The target is 4a-hydroxytetrahydrobiopterin dehydratase.

Target sequence: MIMSLVNDKDIHHSLGKINGWTYINSSIKKVYTFDSYMDSIKFINLLATESEKANHHPDMVVGWCRIEIVYTSHDEGGVTATCLEMAKKADAIYLKN

Starting nanobody sequence: QVQLVESGGALVQPGGSLRLSCAASGRTISNYEMRWYRQAPGKEREWVAYIAARSGRKQYEDSVKGRFTISRDDARNTVYLQMNSLKPEDTAVYYCAANNPEDSVGLTYWGQGTQVTVSS

Structure prediction before any mutation:
């Protein structure tokens, strides 16, 4: 069953409910900044744990105190409901840590 | 920092027209994608219209397509929503939102909202 892609309209609706995510190149992405490098690595590890549980993994660009997170489904060719759910989980991890 | 201020909301009769403005300050918005959202009493905020950075590509929620037009004037650092053939169900507070997909710090900037009321 191929029912996972979210159309542009619903992506725009979802972006209105979360902070700082953009929709570009069939992906959603956000940059997180941190006061220390090790806090950014802690965020990555916590997010990795949730990504394994969901079997859905972001692309990450790791800079100094700066993490770019990109969600898309390579298999589906776009943003899925799981991508949006994982974006919310990433935000929750960031705000608590 | 980007500050957004909406204006142009008013009381209007069904079938009427309004033009909303979203004036930005702090940074130029030419690299920002811009969206309009609206929130009616007791409802979730819903997306209305989108305009891309640079290309100016536009998208609309189905219920407003053909009646609303989003546009941008990057020289005036302002985004507009032209609303024609207004209906009572368009009654809401309208918000503009800005994102820069190439910004190294990911924040969504929101305006305070402007009230649109469509009633006889």
């Amino acid at each position: 069953m191929i029912m996972s892609l979210v159309n542009d309209k619903d992506i725009h609706h979802s972006l209105g409910k979360i902070n700082g995510w953009t929709y570009i190149n069939s992906s959603i992405k956000k940059v997180y900044t941190f006061d220390s490098y090790m806090d950014s690595i802690k965020f990555i590890n916590l997010l990795a744990t949730e990504s394994e549980k969901a079997n859905h993994h972001p692309d990450m660009v790791v800079g100094w105190c700066r993490i770019e997170i990109v969600y898309t489904s390579h298999d589906e060719g776009g943003v899925t409901a799981t991508c949006l759910e994982m974006a919310k989980k990433a935000d929750a991890i960031y705000l608590k840590n | 920092q980007v500050q957004l201020v909406e204006s142009g909301g008013a009381l209007v009769q069904p079938g009427g027209s309004l033009r909303l403005s979203c004036a930005a300050s702090g940074r130029t918005i030419s690299n920002y994608e811009m969206r309009w959202y609206r929130q009616a009493p007791g409802k979730e905020r819903e997306w209305v219209a989108y305009i891309a950075a640079r290309s100016g590509r536009k998208q609309y929620e189905d219920s407003v397509k053909g009646r609303f037009t989003i546009s941008r004037d990057d020289a005036r650092n302002t985004v507009y929503l032209q609303m024609n053939s207004l209906k009572p169900e368009d009654t809401a507070v309208y918000y503009c939102a800005a994102n820069n997909p190439e910004d190294s710090v990911g924040l969504t900037y929101w305006g305070q909202g402007t009230q649109v009321t469509v009633s006889s």

Every structure and outcome described here is a model's prediction, not an experimental result.

The first round changes glycine 106 to leucine in the binder's CDR3 (numbering is sequential along each chain). Against the starting design, the mutation likely loses on binding. Gly106 makes a backbone-to-backbone hydrogen bond with target Val31, whereas the leucine variant cannot be placed reliably on the target. Such a close approach of main chains may leave little room for a side chain, or need glycine's flexibility. Gly106 stays.

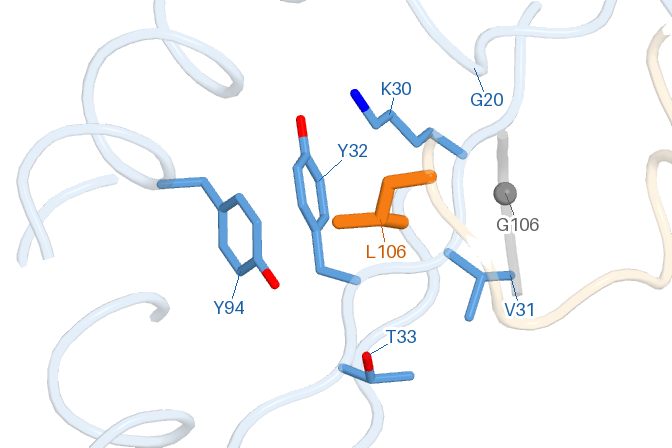
Glycine 106 to leucine near target Lys30, Val31 and Thr33, with the old residue in gray, the new one in orange and target residues in blue. Throughout, dashed lines are the polar contacts of just the one model drawn; the text goes by what most predictions agree on, which may be fewer bonds.

Round two combines glutamine 59 to leucine in CDR2 with serine 104 to threonine and leucine 107 to lysine in CDR3. The variant's predicted affinity decreases. Gln59 hydrogen-bonds to target Asp8 and His12, which leucine's side chain cannot do, while Ser104 and Leu107 only graze the target. With no dependable structure for the variant, this round alone cannot apportion the loss, and none of the mutations is kept.

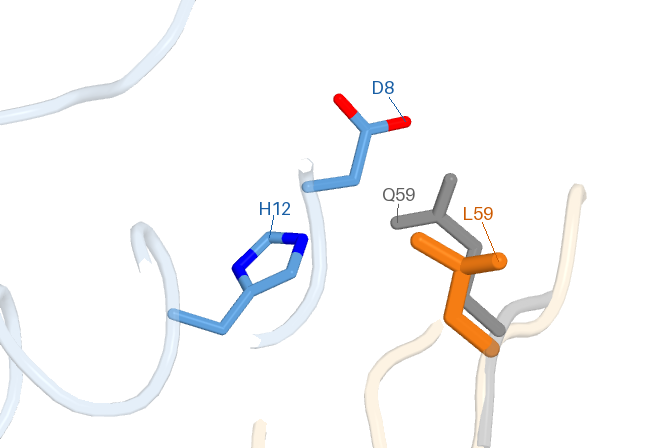
Glutamine 59 to leucine, with target Asp8 and His12.

Round three tests glutamine 59 to leucine alone. Introduced into the starting binder, it compromises predicted affinity. The variant's binding mode is uncertain, but the likely cost is the amide that lies against target Asp8 and hydrogen-bonds to it and to His12. This mutation could be enough to explain the previous round, and the starting design stands.

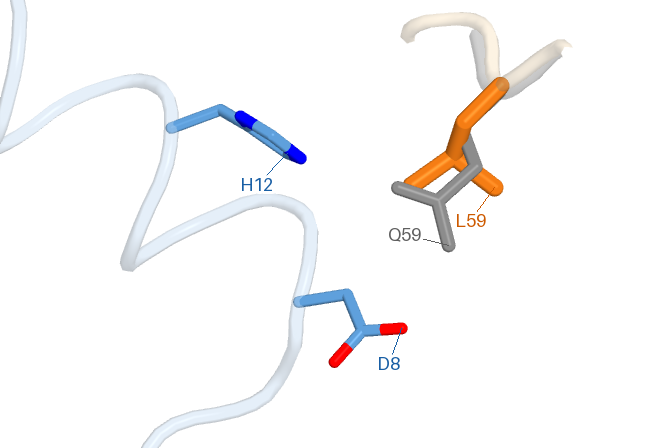
Glutamine 59 to leucine as a single mutation, beside target Asp8 and His12.

Round four changes tyrosine 50 to arginine in CDR2, and valine 105 to isoleucine and glycine 106 to alanine in CDR3. This binder is predicted to underperform the starting design by a wide margin. No convincing complex emerges. Arginine removes the ring resting on target His12, and alanine adds a side chain where the backbone meets target Val31, a residue Val105 only brushes. Either of the first two effects could hurt, but neither is isolated. All three mutations are dropped.

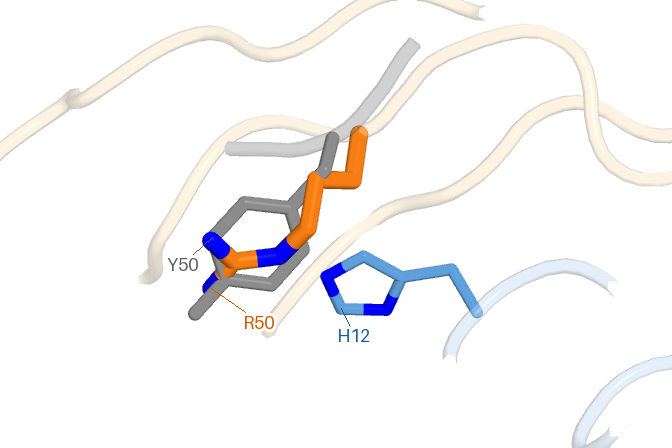
Tyrosine 50 to arginine, with target His12.

In round five the mutation is leucine 107 to glutamine in CDR3, and the prediction is greatly improved binding relative to the start. Leucine makes only glancing contact with Asn19 and Gly20 in a target loop, whereas glutamine hydrogen-bonds to Asn19. The gain plausibly comes from replacing an underused hydrophobic group with an amide that has a polar partner. The Gln107 variant becomes the best design so far.

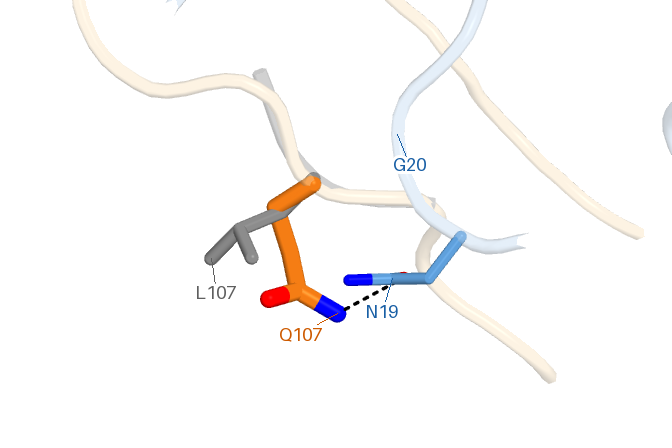
Leucine 107 to glutamine, with target Asn19 and Gly20.

Round six, lysine 58 to threonine in CDR2, is likely a wash for predicted binding. Neither residue holds a lasting contact with the target, although the next binder residue, Gln59, does. Shortening the side chain and removing its charge therefore seem to matter little here. Lys58 stays.

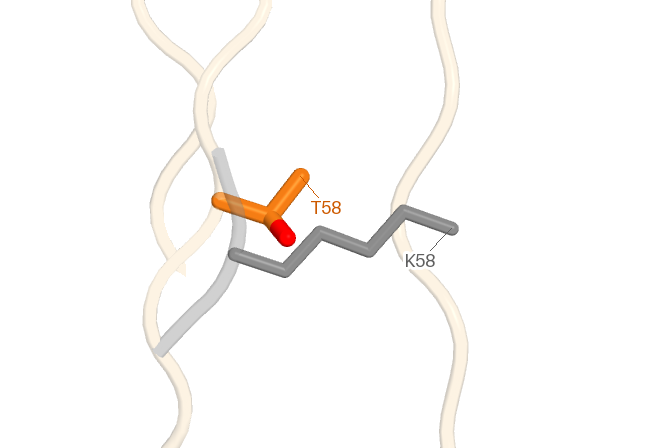
Lysine 58 to threonine, with no target residue close enough to be drawn.

Round seven changes serine 104 to glutamate in CDR3. Against the best design so far, it likely ties on binding. Both side chains merely skim target Val31, Thr33 and Arg66. Glutamate could in principle pair with the arginine, but no salt bridge appears, so a nearby opposite charge is no guarantee of a gain. The mutation is not carried forward.

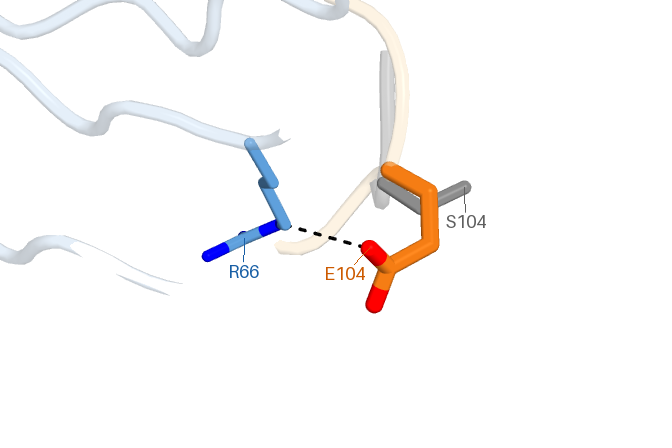
Serine 104 to glutamate, with target Arg66.

Round eight changes tyrosine 50 to glutamate in CDR2. The variant's predicted affinity falls sharply. The tyrosine ring lies against target His12, and with glutamate the binder finds no well-defined position. A flexible, charged side chain probably cannot replace that flat surface, and may be costly to strip of water. Tyr50 stays.

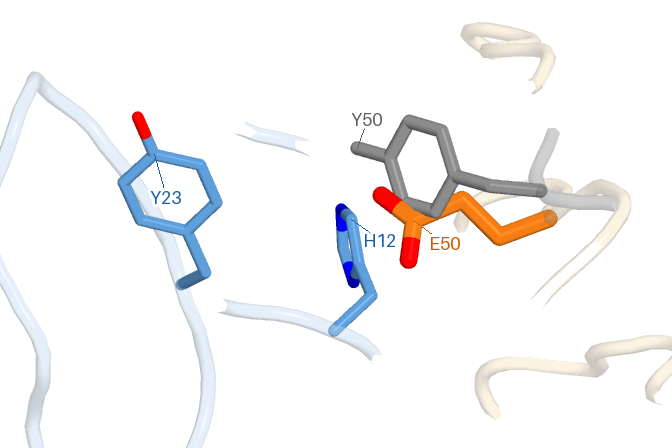
Tyrosine 50 to glutamate, with target His12 and Tyr23.

Round nine tries tyrosine 50 to threonine. Introduced into the binder, it leaves predicted affinity severely compromised. Again there is no trustworthy complex. Threonine is neutral and has a hydroxyl, but is probably too short to cover target His12. Read alongside glutamate, it points to the missing ring, more than to charge, as the shared problem. It is set aside.

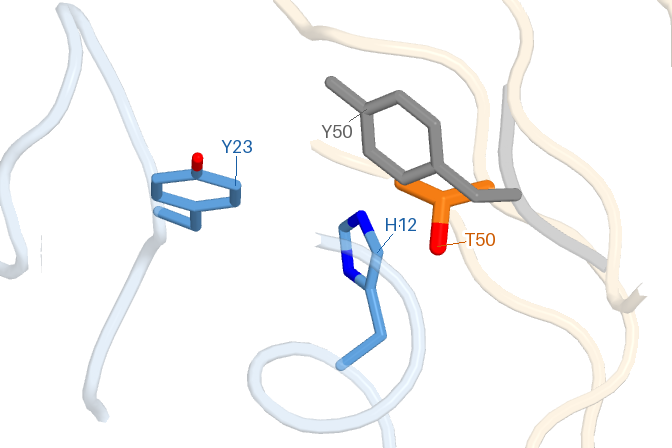
Tyrosine 50 to threonine, with target His12 and Tyr23.

Round ten changes valine 105 to proline in CDR3. The binder with this mutation is predicted to outbind the best design so far. Valine only brushes target Val31 and Thr33, while proline settles against Thr33. Its ring also restricts the backbone, which may steady the loop where binder Gly106 meets the target strand. Pro105 is carried forward with Gln107.

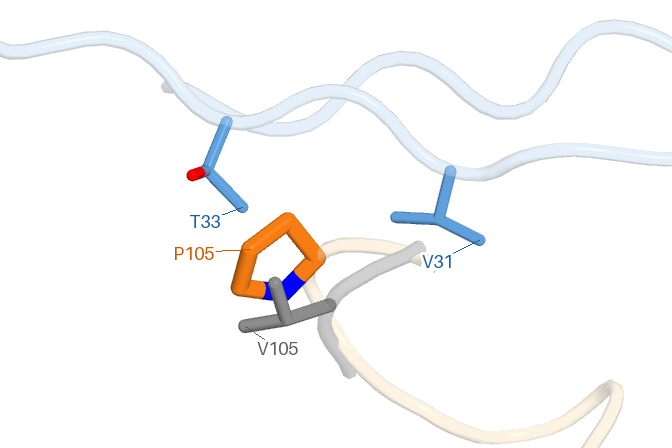
Valine 105 to proline, with target Val31 and Thr33.

In round eleven the mutations are serine 104 to methionine, glycine 106 to tyrosine and threonine 108 to isoleucine, all in CDR3, and predicted binding is greatly weakened. In the best design so far, Ser104 now hydrogen-bonds to target Arg66, Gly106 pairs with target Val31, and Thr108 hydrogen-bonds to target Asn19 and Gly20. The variant cannot be modelled on the target with confidence. Lost hydroxyls and bulk at position 106 are both plausible causes, and nothing is kept.

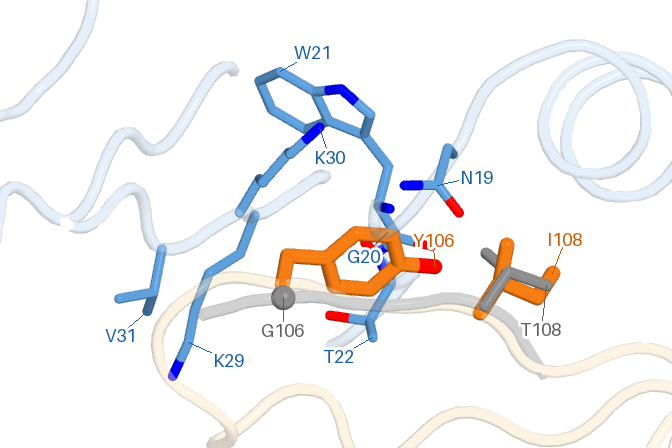
Glycine 106 to tyrosine and threonine 108 to isoleucine, laid onto the earlier design's pose near target Asn19, Gly20 and Val31.

Round twelve combines proline 101 to isoleucine, aspartate 103 to isoleucine and threonine 108 to leucine in CDR3. The set is likely a major setback for predicted binding. Pro101 rests on target Thr22 and Ile24, Asp103 scarcely reaches target Val31, and Thr108 bonds to the target's Asn19–Gly20 loop. The variant's contacts are unresolved. As in the previous round, position 108 turns hydrophobic, which is suggestive but not isolated. The set is discarded.

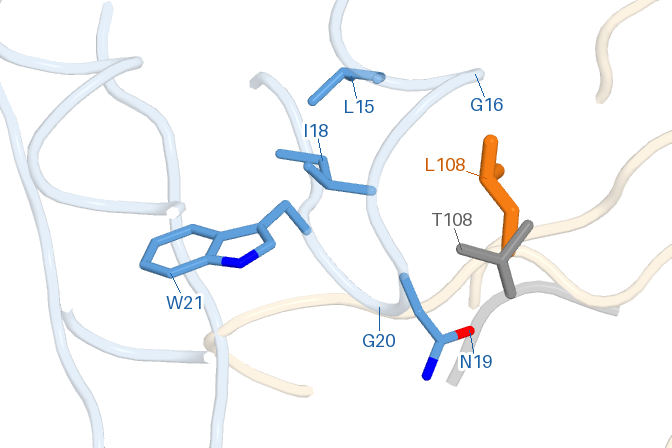
Threonine 108 to leucine, laid onto the earlier design's pose near target Asn19, Gly20 and Trp21.

Round thirteen changes asparagine 99 to serine in CDR3. Against the best design so far, it likely ties on binding. Asparagine sits against target Thr22, while the shorter serine only grazes Trp21 and Thr22. A salt bridge between binder Asp62 and target Lys9 also disappears, so neither contact seems to carry much weight. Asn99 stays.

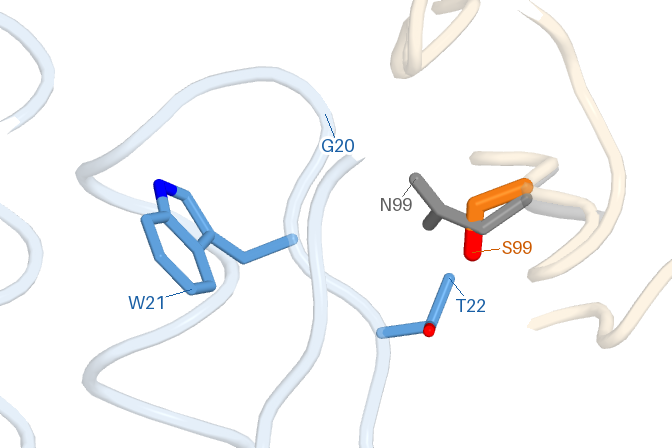
Asparagine 99 to serine, with target Gly20, Trp21 and Thr22.

Round fourteen changes tyrosine 50 to phenylalanine. The variant's predicted affinity is maintained. Phenylalanine still lies against target His12, suggesting that the ring matters and the hydroxyl is dispensable. Elsewhere, binder Glu33 gains a hydrogen bond to the backbone of target Tyr23, while binder Trp47 and Asp62 lose their respective contacts with target His13 and Lys9. The best design so far is unchanged.

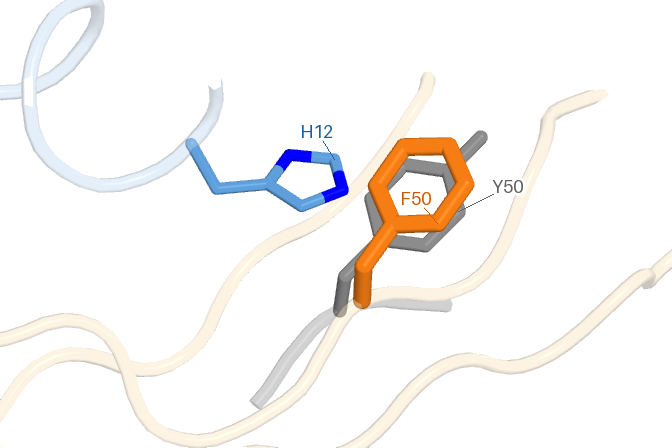
Tyrosine 50 to phenylalanine, with target His12.

Round fifteen brings together glutamate 33 to aspartate in CDR1, glutamine 59 to leucine and threonine 108 to aspartate. Introduced into the binder, they lower predicted affinity. The shorter Asp33 no longer reaches target Thr22. Leu59 lies against target Asp8 and Lys9 without glutamine's hydrogen bonds, while Asp108 preserves the bonds to target Asn19 and Gly20. Among other shifts, binder Arg35 loses its hydrogen bond to target His12, and binder Lys65 approaches the like-charged target Lys9. Leu59 is unfavorable alone and could explain the result, leaving the aspartates' effects open. None is kept.

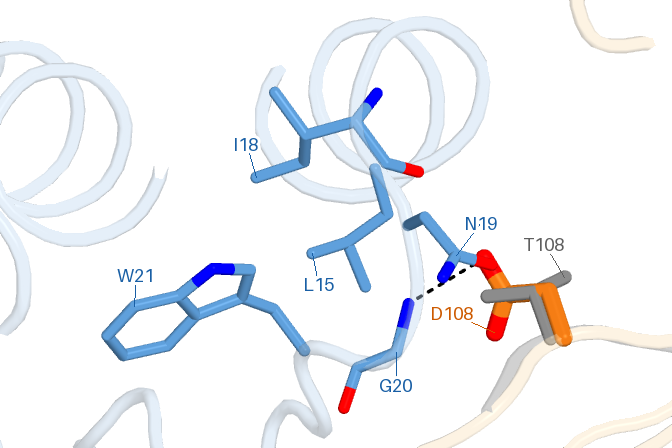
Threonine 108 to aspartate, with target Asn19, Gly20 and Trp21.

Round sixteen combines tyrosine 50 to phenylalanine, proline 101 to valine and serine 104 to glutamate. This binder is predicted to outbind the best design so far. Phe50 keeps the contact with target His12. Val101 stays against target Thr22, gives up Ile24 and makes a backbone hydrogen bond to Lys29. Glu104 loses serine's bond to target Arg66 and only brushes Val31. The surrounding shifts of round fourteen recur, including binder Glu33's bond to target Tyr23, and binder Asn99 loses its contact with target Thr22.

Phe50 and Glu104 each tie when tested alone, the latter in an earlier background. That makes Val101 a candidate for the gain, but the combination may be what matters. All three are carried forward.

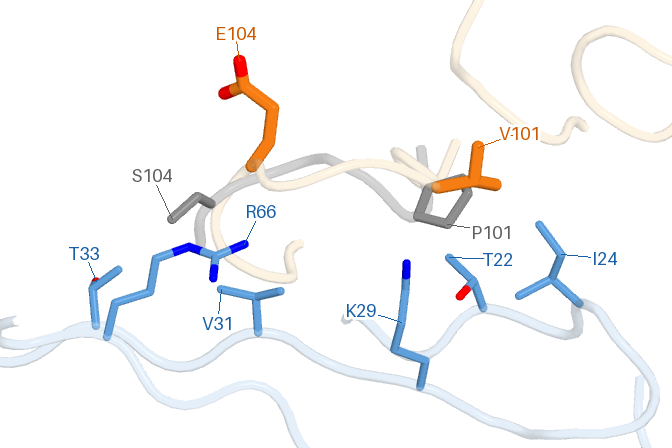
Proline 101 to valine and serine 104 to glutamate, with target Thr22, Ile24, Lys29, Val31 and Arg66.

In round seventeen the mutation is glutamate 33 to threonine in CDR1, and the prediction is much weaker binding than the best design so far. Glu33 lies along target Thr22 and hydrogen-bonds to the backbone of Tyr23, while the threonine variant has no reliable placement. A short, branched side chain probably cannot span the distance to that strand. Glu33 stays.

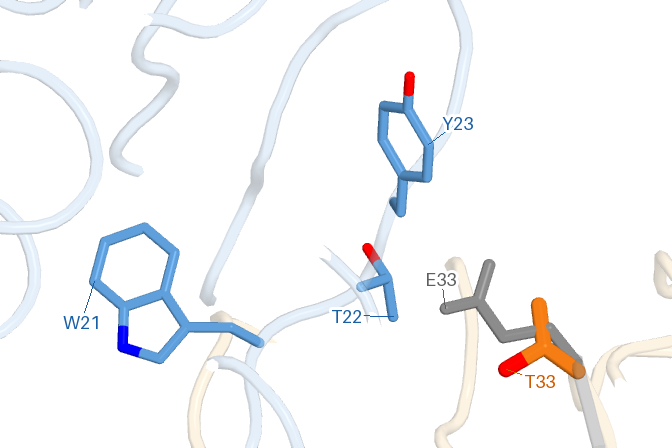
Glutamate 33 to threonine, laid onto the earlier design's pose near target Trp21, Thr22 and Tyr23.

Round eighteen returns to glutamine 59 to leucine in the current background, where it is likely a setback for predicted binding. Leucine still touches target Asp8, but the hydrogen bonds to Asp8 and His12 are gone, and binder Arg35 no longer presses against His12. Binder Trp47 and Asn99 regain contact with target His13 and Thr22 respectively, apparently without making up the loss. Gln59 stays.

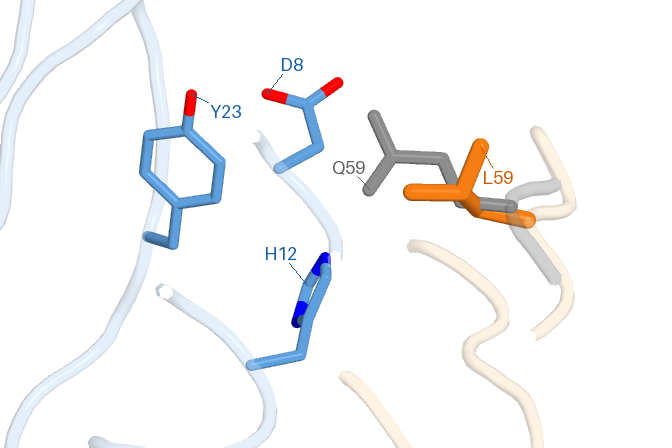
Glutamine 59 to leucine, with target Asp8, His12 and Tyr23.

The best design overall comes from round sixteen and differs from the start by Phe50, Val101, Glu104, Pro105 and Gln107. Its predicted binding is far better than the starting design's, and its interface is modelled with confidence.

Final sequence: QVQLVESGGALVQPGGSLRLSCAASGRTISNYEMRWYRQAPGKEREWVAFIAARSGRKQYEDSVKGRFTISRDDARNTVYLQMNSLKPEDTAVYYCAANNVEDEPGQTYWGQGTQVTVSS

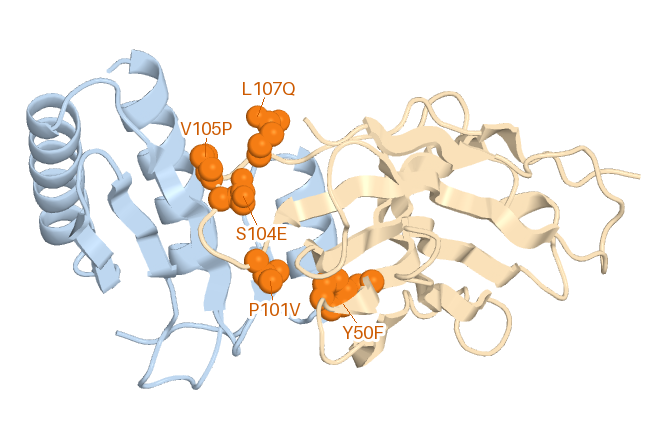
The whole final complex, with the target in pale blue, the binder in pale orange and the side chains that differ from the start as orange spheres.

The predictions favor a binder that surrounds target His12 with aromatic and polar groups. Binder position 50 needs a ring, either tyrosine or phenylalanine, and position 59 does better with glutamine's amide facing target Asp8 and His12 than with leucine. Binder Arg35 and the framework residues Tyr37, Glu44, Arg45, Trp47, Glu61 and Trp110 complete the contact with this helical face, including a salt bridge from Glu44 to target Lys17, though no round tests them.

Along the target's loop and strands, the predictions favor polar reach and a close backbone fit. That means glutamate at binder position 33 for target Thr22 and Tyr23, glutamine at 107 for target Asn19, proline at 105 against target Thr33, and glycine at 106 beside target Val31. Valine fits at 101, and a small polar residue such as threonine appears to suit 108. Binder Asp103 forms a salt bridge with target Arg66, though it also sits near the like-charged Glu68. Binder positions 58, 99 and 104 tolerate the single mutations tried.

The predictions argue against removing the ring at 50, shortening Glu33 to threonine, and placing leucine at 59 or 106. Other side chains at 106 and hydrophobic ones at 108 also look risky, although that evidence comes only from combined mutations.